Side-chain changes in a minibinder against a MarR-type protein

The target, an HTH marR-type domain-containing protein from Betaproteobacteria: MNMKKPNAPLIEHDLERAIPYLVARAGSRMGGSFSKVLRDYGLSLSEWRVCASLGHRPHQRLSELVERACVDMSALSRIVDRLIAQGLVLREKSSSDGRAVQLSLTAEGAKLTRKIVPLAKHFEVTALNCFSQVEIDFLRDLLERLYANAESLEHFTEVPVDTAAGSNR

The starting design, a three-helix minibinder of 68 residues: MNEEEVKLQHKYIFEVAAINMNGDATKEEVERLERRIRRLYDRTESEQIKRVLEDALKMLKEYKEENQ

Computed backbone of the complex, before any changes:
Amino acid sequence: MNMKKPNAPLIEHDLERAIPYLVARAGSRMGGSFSKVLRDYGLSLSEWRVCASLGHRPHQRLSELVERACVDMSALSRIVDRLIAQGLVLREKSSSDGRAVQLSLTAEGAKLTRKIVPLAKHFEVTALNCFSQVEIDFLRDLLERLYANAESLEHFTEVPVDTAAGSNR
Amino acid sequence: MNEEEVKLQHKYIFEVAAINMNGDATKEEVERLERRIRRLYDRTESEQIKRVLEDALKMLKEYKEENQ
């Protein structure tokens, strides 16, 4: 039994045009495309984000880097370990708190990061070349506001249905 | 359309996007997400949700092929 010849409208929400889907799909395509560029340098996209963040702000604690690189803590630990093994990142004790551990680029990591920065800038310019500068500025503002507002979504309540059967472990 | 299913597909497409934007997911993590997506695919009667989930599964397949 089914929805053949309904007199009432079908679902009016067009999921393929929903903002969350559009954001995820565009991000996925852009990320996948830049990952191919990064492959020649032996980096994943998240490894690049870590290196770029440390190049911009050295001496970061892991908690600061989680937020700035937009990766979860468990993934970040593996990323950092790989970057250290490659000689691109080092751990050091904080001079102000000998128990705090901070991360920085090595000289080789900084050299590699400086080489990739112009590629990353060129990639972004290319990805956005269908927009005017006014549109780019507006898009950036909208995405930043969306990200900031996402904190309010942490308290979003699911539709009131019995979810016990749908639970996953 | 079931609103719970809409929320789940929304969650899954963002998890897929995160995998593609990070490049660090293990094969086990990808396969676990695939199983969750397929479970919803099999349960839903919505053709629109099925199309979105097919796109998500295609992205995960491409990720696995590229990151082997």
């Amino acid at each position: 039994m089914n929805m053949k010849k309904p007199n009432a409208p079908l679902i009016e929400h067009d999921l393929e045009r929903a903002i969350p889907y559009l954001v995820a799909r565009a991000g996925s395509r852009m990320g996948g495309s830049f990952s191919k560029v990064l492959r020649d340098y032996g980096l994943s996209l998240s490894e690049w984000r870590v290196c770029a963040s440390l190049g911009h702000r050295p001496h970061q604690r892991l908690s600061e880097l989680v937020e700035r690189a937009c990766v979860d803590m468990s993934a970040l630990s593996r990323i950092v370990d790989r970057l250290i093994a490659q000689g691109l990142v080092l751990r050091e004790k904080s001079s102000s708190d000998g128990r705090a551990v901070q991360l920085s680029l090595t000289a080789e990591g900084a050299k590699l990061t400086r080489k990739i920065v112009p590629l990353a800038k060129h990639f972004e310019v290319t990805a956005l070349n269908c927009f005017s500068q006014v549109e780019i500025d507006f898009l950036r503002d909208l995405l930043e506001r969306l990200y900031a507002n996402a904190e309010s979504l942490e308290h979003f309540t699911e539709v009131p249905v019995d979810t016990a059967a749908g639970s996953n472990r | 359309m079931n609103e719970e299913e809409v929320k789940l597909q929304h969650k899954y497409i963002f998890e897929v996007a995160a995998i593609n934007m990070n490049g660090d997911a293990t094969k086990e993590e990808v396969e676990r997400l695939e199983r969750r997506i397929r479970r919803l695919y099999d349960r839903t009667e919505s053709e629109q949700i099925k199309r979105v989930l097919e796109d998500a599964l295609k992205m995960l397949k491409e990720y696995k092929e590229e990151n082997q």

The site on the target is largely helical. It offers nonpolar surface at L15, P20, Y21 and A24, charges at E16, R25, K36 and R39, and hydrogen-bonding groups at S28, S44, S46 and R49. The binder meets it with helix 1, the loop that follows, and helix 3.

All structures and binding outcomes here are computed by a model, and none is measured. Each mutant is built on and compared with the reference, meaning the best design so far. Changes always refer to binder residues.

Mutant 1 is D24H. In the loop after helix 1, binder D24 hydrogen-bonds to target S44 and S46, close to the like charge of target E47. The mutant is predicted to bind worse, and the model cannot place it reliably. Histidine would remove the repulsion, but a compact carboxylate probably serves the two serines better than a ring does.

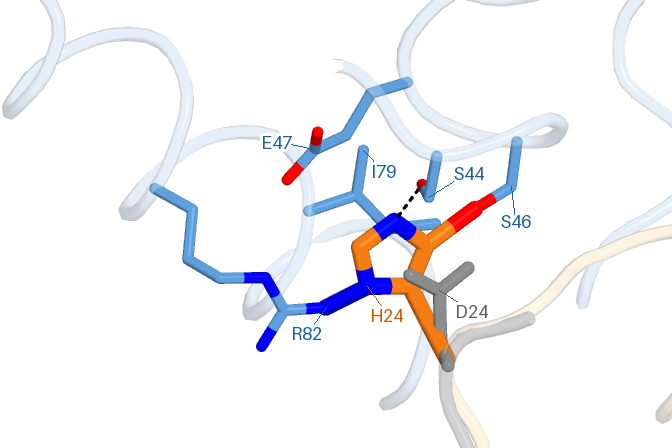
D24H near target S44, S46 and E47, with the old side chain in gray, the new one in orange and target residues in blue. Here and below, any dashes link polar atoms that lie close in one sampled model; the text follows the consensus of the predictions, so the two can differ.

Mutant 2 is I13Y. Binder I13, on helix 1, rests against target Y21. Computed binding goes down. The position of the bound mutant is uncertain, so there are no trustworthy contacts to explain why tyrosine suits this spot less well.

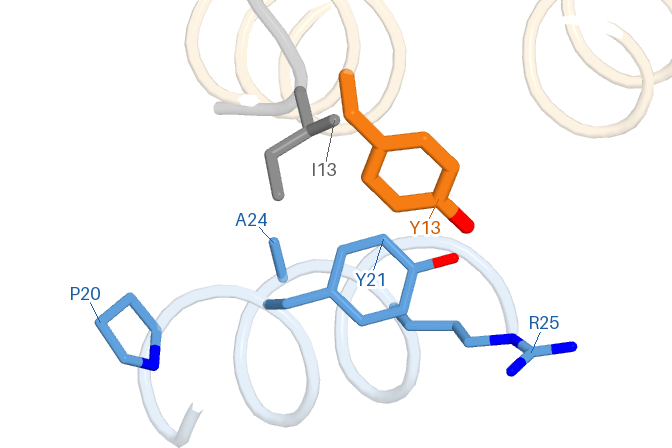
I13Y with target P20, Y21, A24 and R25.

Mutant 3 is N2T. Binder N2 lies in the N-terminal loop and makes no lasting contact with the target. The change is predicted to improve binding, and T2 enters the reference. Threonine makes no lasting contact either, so the interface does not account for the gain.

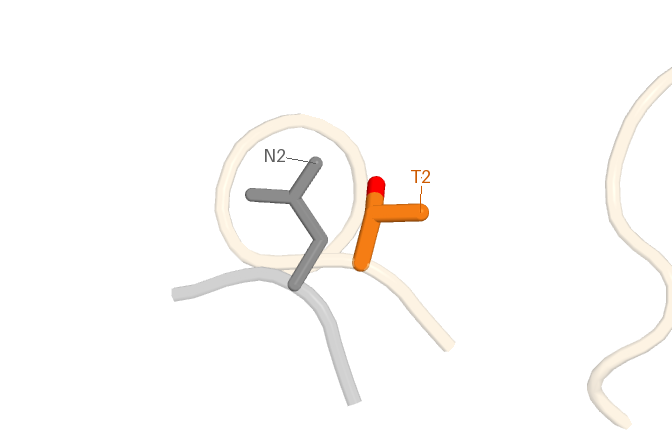
N2T, with no target residue near enough to be drawn.

Mutant 4 is Q48E. From helix 3, binder Q48 lies against target D14 and L15, hydrogen-bonding to D14 and the L15 backbone. The mutant ranks far worse, with no dependable bound structure. Glutamate has nearly the shape of glutamine, but it cannot donate a hydrogen bond and it brings negative charge toward target D14 and E16. Either could explain the loss.

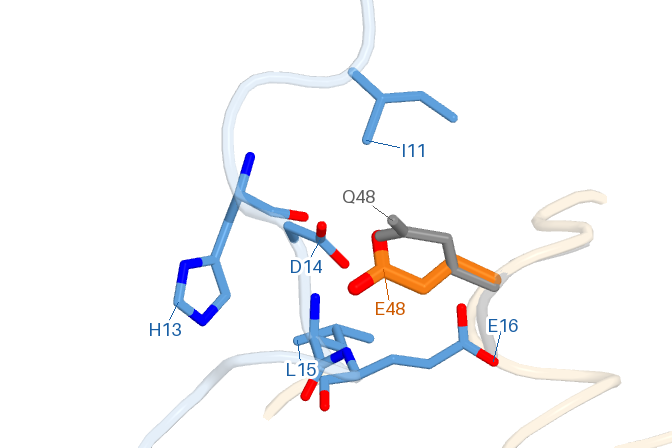
Q48E overlaid on the reference pose, with target H13, D14, L15 and E16.

Mutant 5 is M21Y. Binder M21, on helix 1, lies over target G27 and makes a backbone hydrogen bond with target R49. The change is predicted to impair binding severely, and the model finds no convincing fit. Glycine leaves a shallow hollow on a helix, which flexible methionine may fill more easily than a rigid ring.

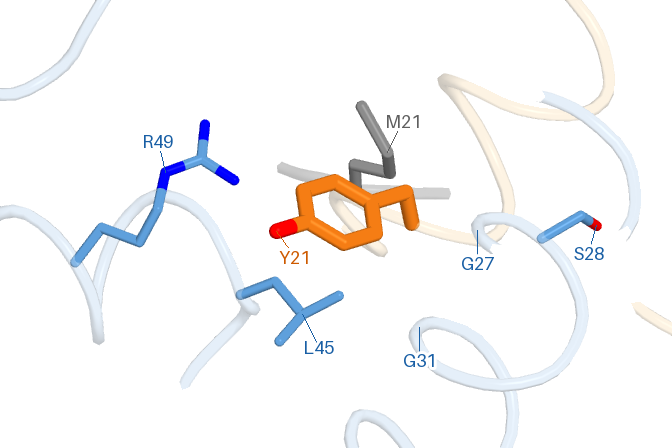
M21Y with target G27, S28, G31, L45 and R49.

Mutant 6 is E66L. Near the end of helix 3, binder E66 forms salt bridges with target K36 and R39, touches K36 and makes a backbone hydrogen bond with R39. The mutant is predicted to bind better and becomes the reference. L66 nestles against target S35, K36 and R39. Lysine and arginine have long nonpolar stems, and covering these may be worth more than pairing with their exposed charges.

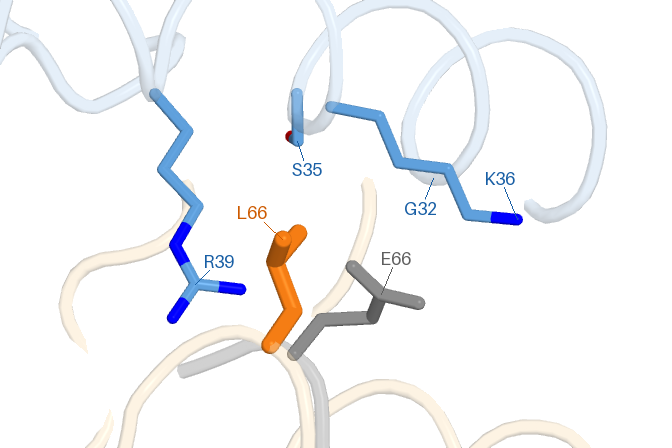
E66L with target G32, S35, K36 and R39.

Mutant 7 is I13W+M59D. Binder I13 touches target Y21, while M59 on helix 3 lies against target R25 and S28. Computed binding goes up, and both changes are kept. W13 spreads across target Y21, A24 and R25, and D59 hydrogen-bonds to S28. Elsewhere, binder N20 reaches target G32 and binder V52 reaches L15, while the binder loses the M1 contact with L15 and the hydrogen bonds from Q48 to D14 and D55 to Y21. The broader packing and the new hydrogen bond are both plausible causes. Since tyrosine fares worse at 13, an aromatic ring alone is evidently not enough.

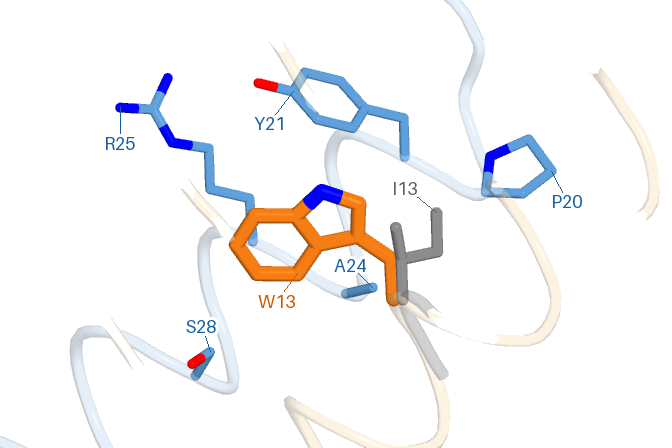
I13W with target Y21, A24, R25 and S28.

Mutant 8 is Q9M+R51E. Binder Q9 on helix 1 touches target L15, and R51 on helix 3 forms a salt bridge with target E16. The pair is predicted to diminish binding sharply, leaving the placement in doubt. Reversing the charge opposite E16 is the natural suspect, although the methionine may contribute.

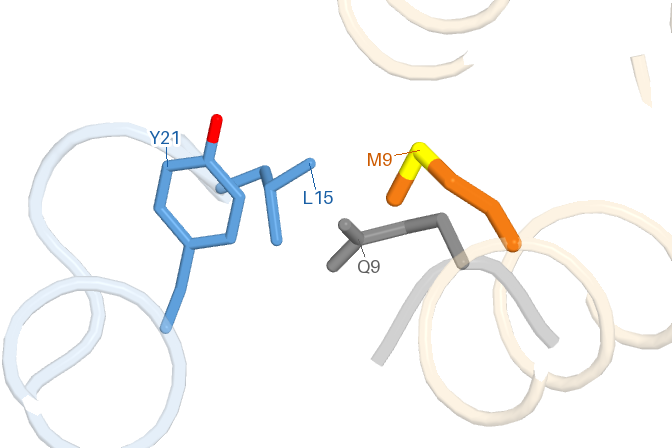
Q9M with target L15 and Y21.

Mutant 9 is N20L+Q48E. Binder N20, on helix 1, hydrogen-bonds to target S28 and touches S28 and G32. Binder Q48 now bonds to the backbone of target H13 and L15 and lies against L15. The mutant ranks far worse and has no reliable pose. Leucine cannot keep the side-chain bond to S28, but Q48E is already very costly alone, so we learn little about position 20.

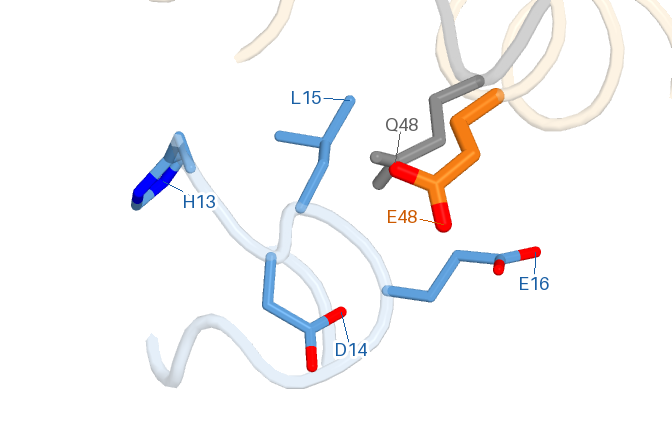
Q48E superimposed on the reference pose, with target H13, D14, L15 and E16.

Mutant 10 is M1R. The binder's first residue makes a backbone-to-backbone hydrogen bond with target I11. Computed binding goes down steeply, and the bound arrangement becomes uncertain. Arginine could in principle make the same bond, so the known contact does not explain the result. A charged side chain may be unwelcome beside this fairly nonpolar target loop.

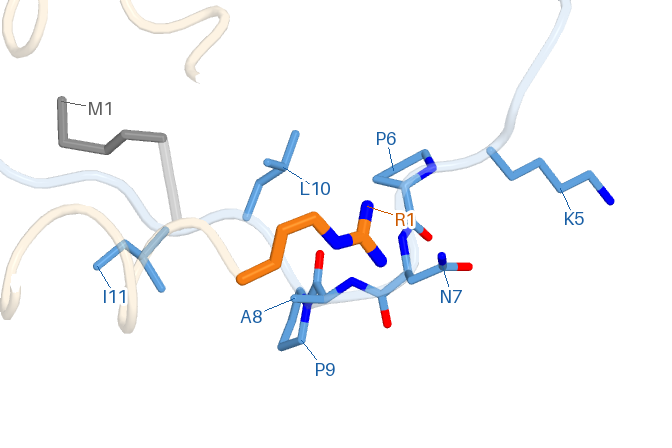
M1R placed on the reference pose, with the target stretch from K5 to I11.

Mutant 11 is D55I+Q68S. Binder D55 on helix 3 forms a salt bridge with target R25, and the C-terminal Q68 has no persistent partner. Together the changes are predicted to boost binding, and both pass into the reference. I55 leans on target R25, S68 just grazes R39, and binder N22 gains contact with target S46. As in mutant 6, a nonpolar contact replaces a salt bridge, perhaps by using the stem of a basic residue, though the two changes cannot be credited separately.

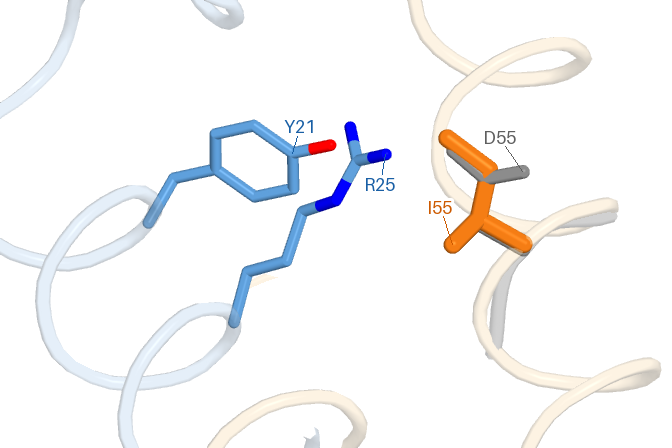
D55I with target Y21 and R25.

Mutant 12 is E3A. At the start of helix 1, binder E3 only brushes target P9 and I11. Predicted binding is essentially unchanged, so the reference stands. Alanine makes the same faint contacts, suggesting that the carboxylate adds little.

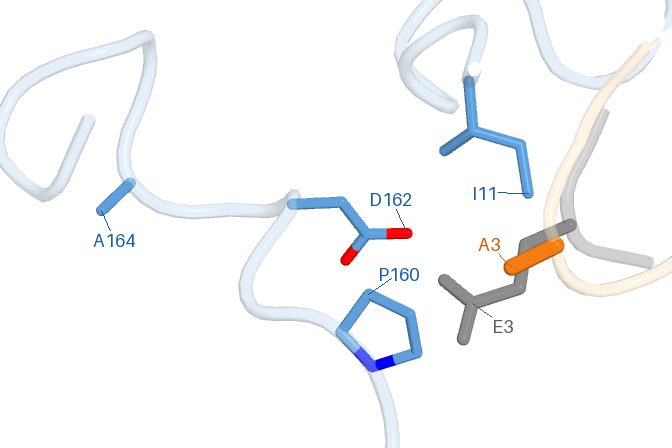
E3A with target I11, P160, D162 and A164.

Mutant 13 is K11E. Binder K11 is on helix 1 but has no regular contact with the target. The mutant ranks about the same and is not kept. Glutamate also finds no partner, which probably explains why a full charge reversal is tolerated here.

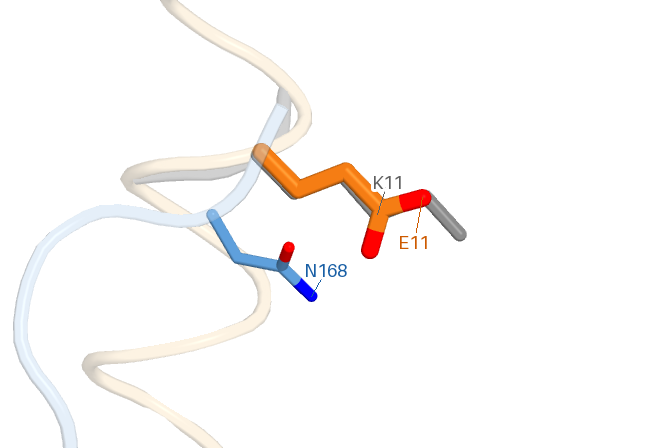
K11E with target N168.

Mutant 14 is R51K+L66A. Binder R51 pairs with target E16, and L66 covers target S35, K36 and R39. The mutant is predicted to bind much worse. K51 keeps the salt bridge and touches E16, whereas A66 makes only a backbone hydrogen bond with R39. Binder D24 also loses a contact with target I79. The missing leucine packing seems the likelier cause, but lysine may be an imperfect substitute for arginine too.

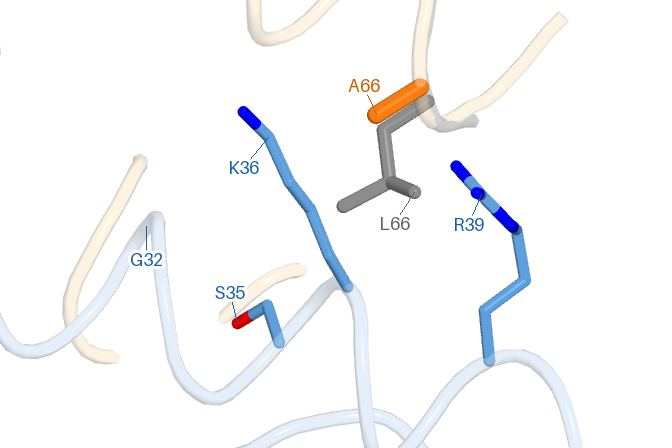
L66A with target G32, S35, K36 and R39.

Mutant 15 is E3N+A17L. Binder E3 skims target P9 and I11, and A17, in the middle of the helix 1 face, sits against target A24. The changes are predicted to impair binding greatly, and no credible pose emerges. Position 3 tolerates alanine, so suspicion falls on A17L. Two facing alanines let helices approach closely, and leucine could wedge them apart.

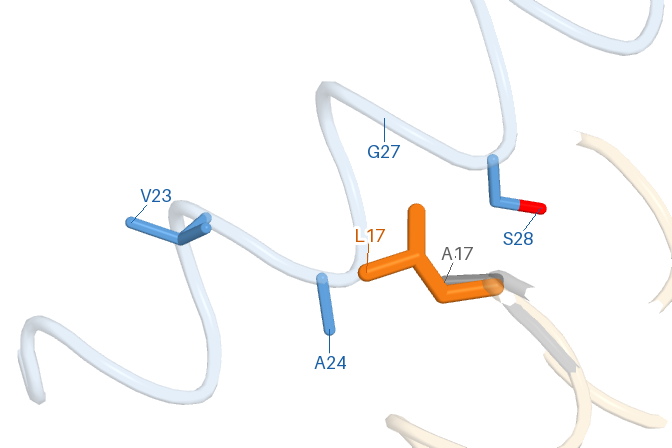
A17L overlaid on the reference pose, with target V23, A24, G27 and S28.

Mutant 16 is N22H+L66D. At the end of helix 1, binder N22 makes backbone hydrogen bonds with target S44, L45 and S46, touches S46 and hydrogen-bonds to R49. Binder L66 lies on target S35, K36 and R39. Computed binding goes down a long way. H22 keeps the backbone bonds but loses the bond to R49, and binder D24 loses its bond to S44 and is no longer close to E47. D66 touches and forms a salt bridge with target K36, and makes a backbone bond with R39, but no longer reaches S35. Both the thinner hydrogen-bond network and the reduced packing could be responsible.

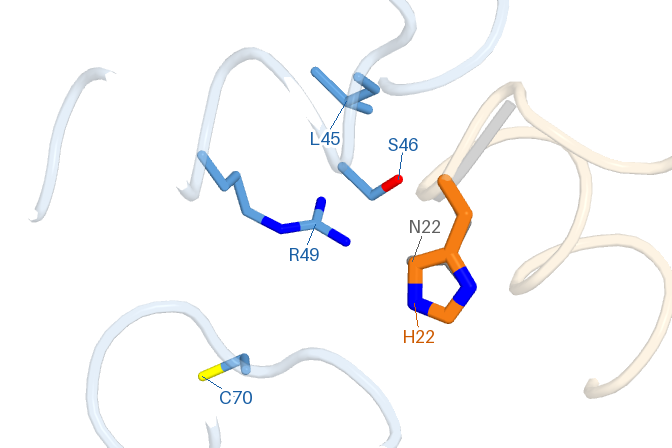
N22H with target L45, S46, R49 and C70.

Mutant 17 is E3A+Q9V+K27L. Binder E3 lightly meets target P9 and I11, Q9 touches target L15, and K27 on helix 2 has no consistent target contact. The mutant ranks better and becomes the reference. A3 remains marginal, L27 finds no partner, and V9 rests on target L15, which gains contact with binder H10 and loses it with I49. E3A is neutral alone, and valine against leucine is a sensible nonpolar match, but an indirect effect of K27L remains possible.

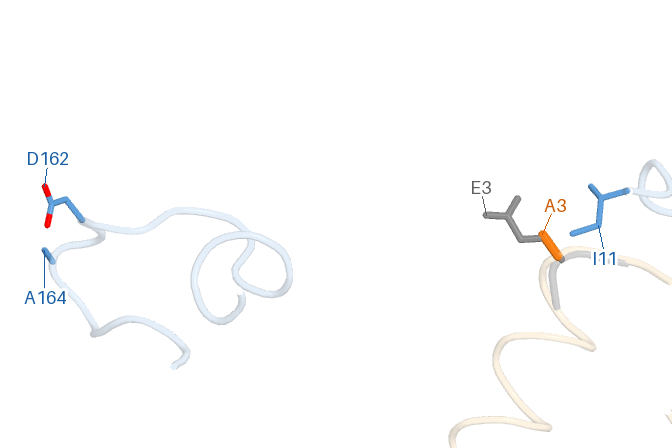
E3A with target I11, D162 and A164.

Mutant 18 is V9I+V52A. Binder V9 touches target L15, and V52 on helix 3 touches both L15 and Y21. Computed binding holds about level, and neither change is kept. I9 still meets L15, while A52 reaches only Y21. Binder V6 gains contact with target I11, H10 trades its L15 contact for a hydrogen bond to target H13, and Q48 bonds to target D14 instead of the H13 backbone. These small gains and losses may cancel.

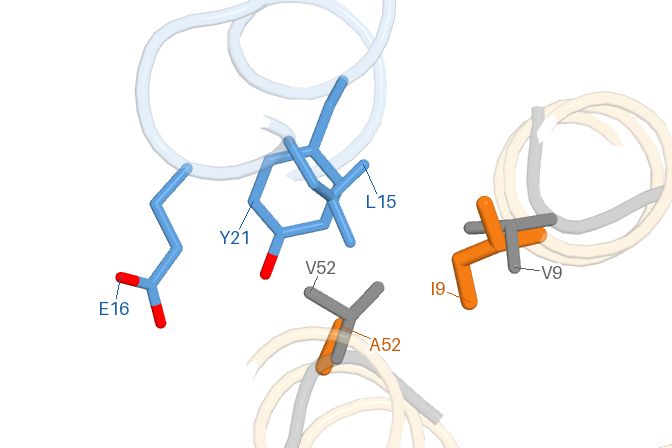
V9I and V52A with target L15, E16 and Y21.

Mutant 19 is R51F+L66I. Binder R51 forms its salt bridge with target E16, and L66 sits against target S35, K36 and R39. The pair is predicted to diminish binding heavily. F51 touches E16 but cannot pair with its charge. I66 touches K36 and makes a backbone bond with R39, but misses S35. At the N terminus, binder M1, T2 and V9 lose their contacts with target I11, A8 and L15, respectively. The lost salt bridge, the different branching of isoleucine, or both may lie behind the drop.

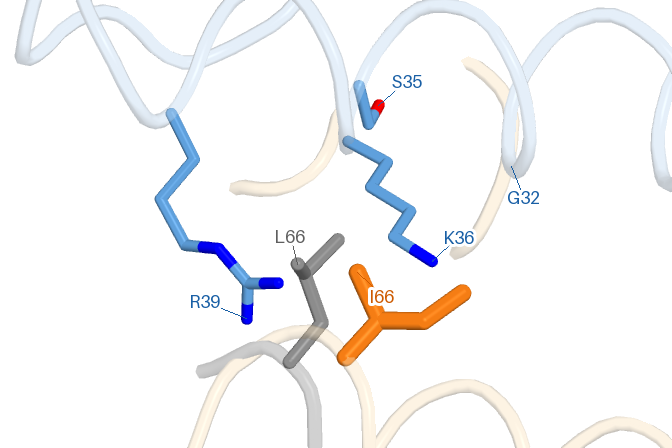
L66I with target G32, S35, K36 and R39.

The best design overall is mutant 17, which carries N2T+E3A+Q9V+I13W+K27L+D55I+M59D+E66L+Q68S. It ranks far better than the start, and its interface is predicted with confidence.

The final sequence: MTAEEVKLVHKYWFEVAAINMNGDATLEEVERLERRIRRLYDRTESEQIKRVLEIALKDLKEYKELNS

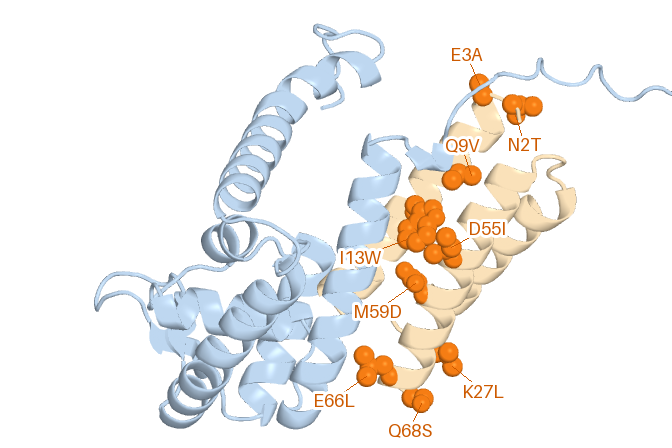
The final complex, with the target in pale blue, the binder in pale orange and the side chains that differ from the start as orange spheres.

For this target, the predictions favor a nonpolar binder face over target L15, P20, Y21 and A24. Valine or isoleucine at binder position 9, tryptophan at 13, phenylalanine at 14, alanine at 17 and valine at 52 provide it, with methionine at 21 over target G27. They also favor leucine at 66 against target S35, K36 and R39, and accept isoleucine at 55 in place of a salt bridge to target R25.

Around that face, the favored designs keep specific polar partners. Binder Q48 bonds to the target backbone around L15, R51 pairs with target E16, N20 and D59 bond to target S28, and N22 and D24 engage target S44 to S46, R49 and R82. Binder positions 3 and 11 appear more forgiving.

The single changes argue most strongly against glutamate at 48, tyrosine at 21 and arginine at 1, and also against tyrosine at 13 and histidine at 24. Less certainly, because these changes come in pairs, the predictions disfavor a bulky residue at 17, histidine at 22, loss of the positive charge at 51, and alanine, aspartate or isoleucine in place of leucine at 66.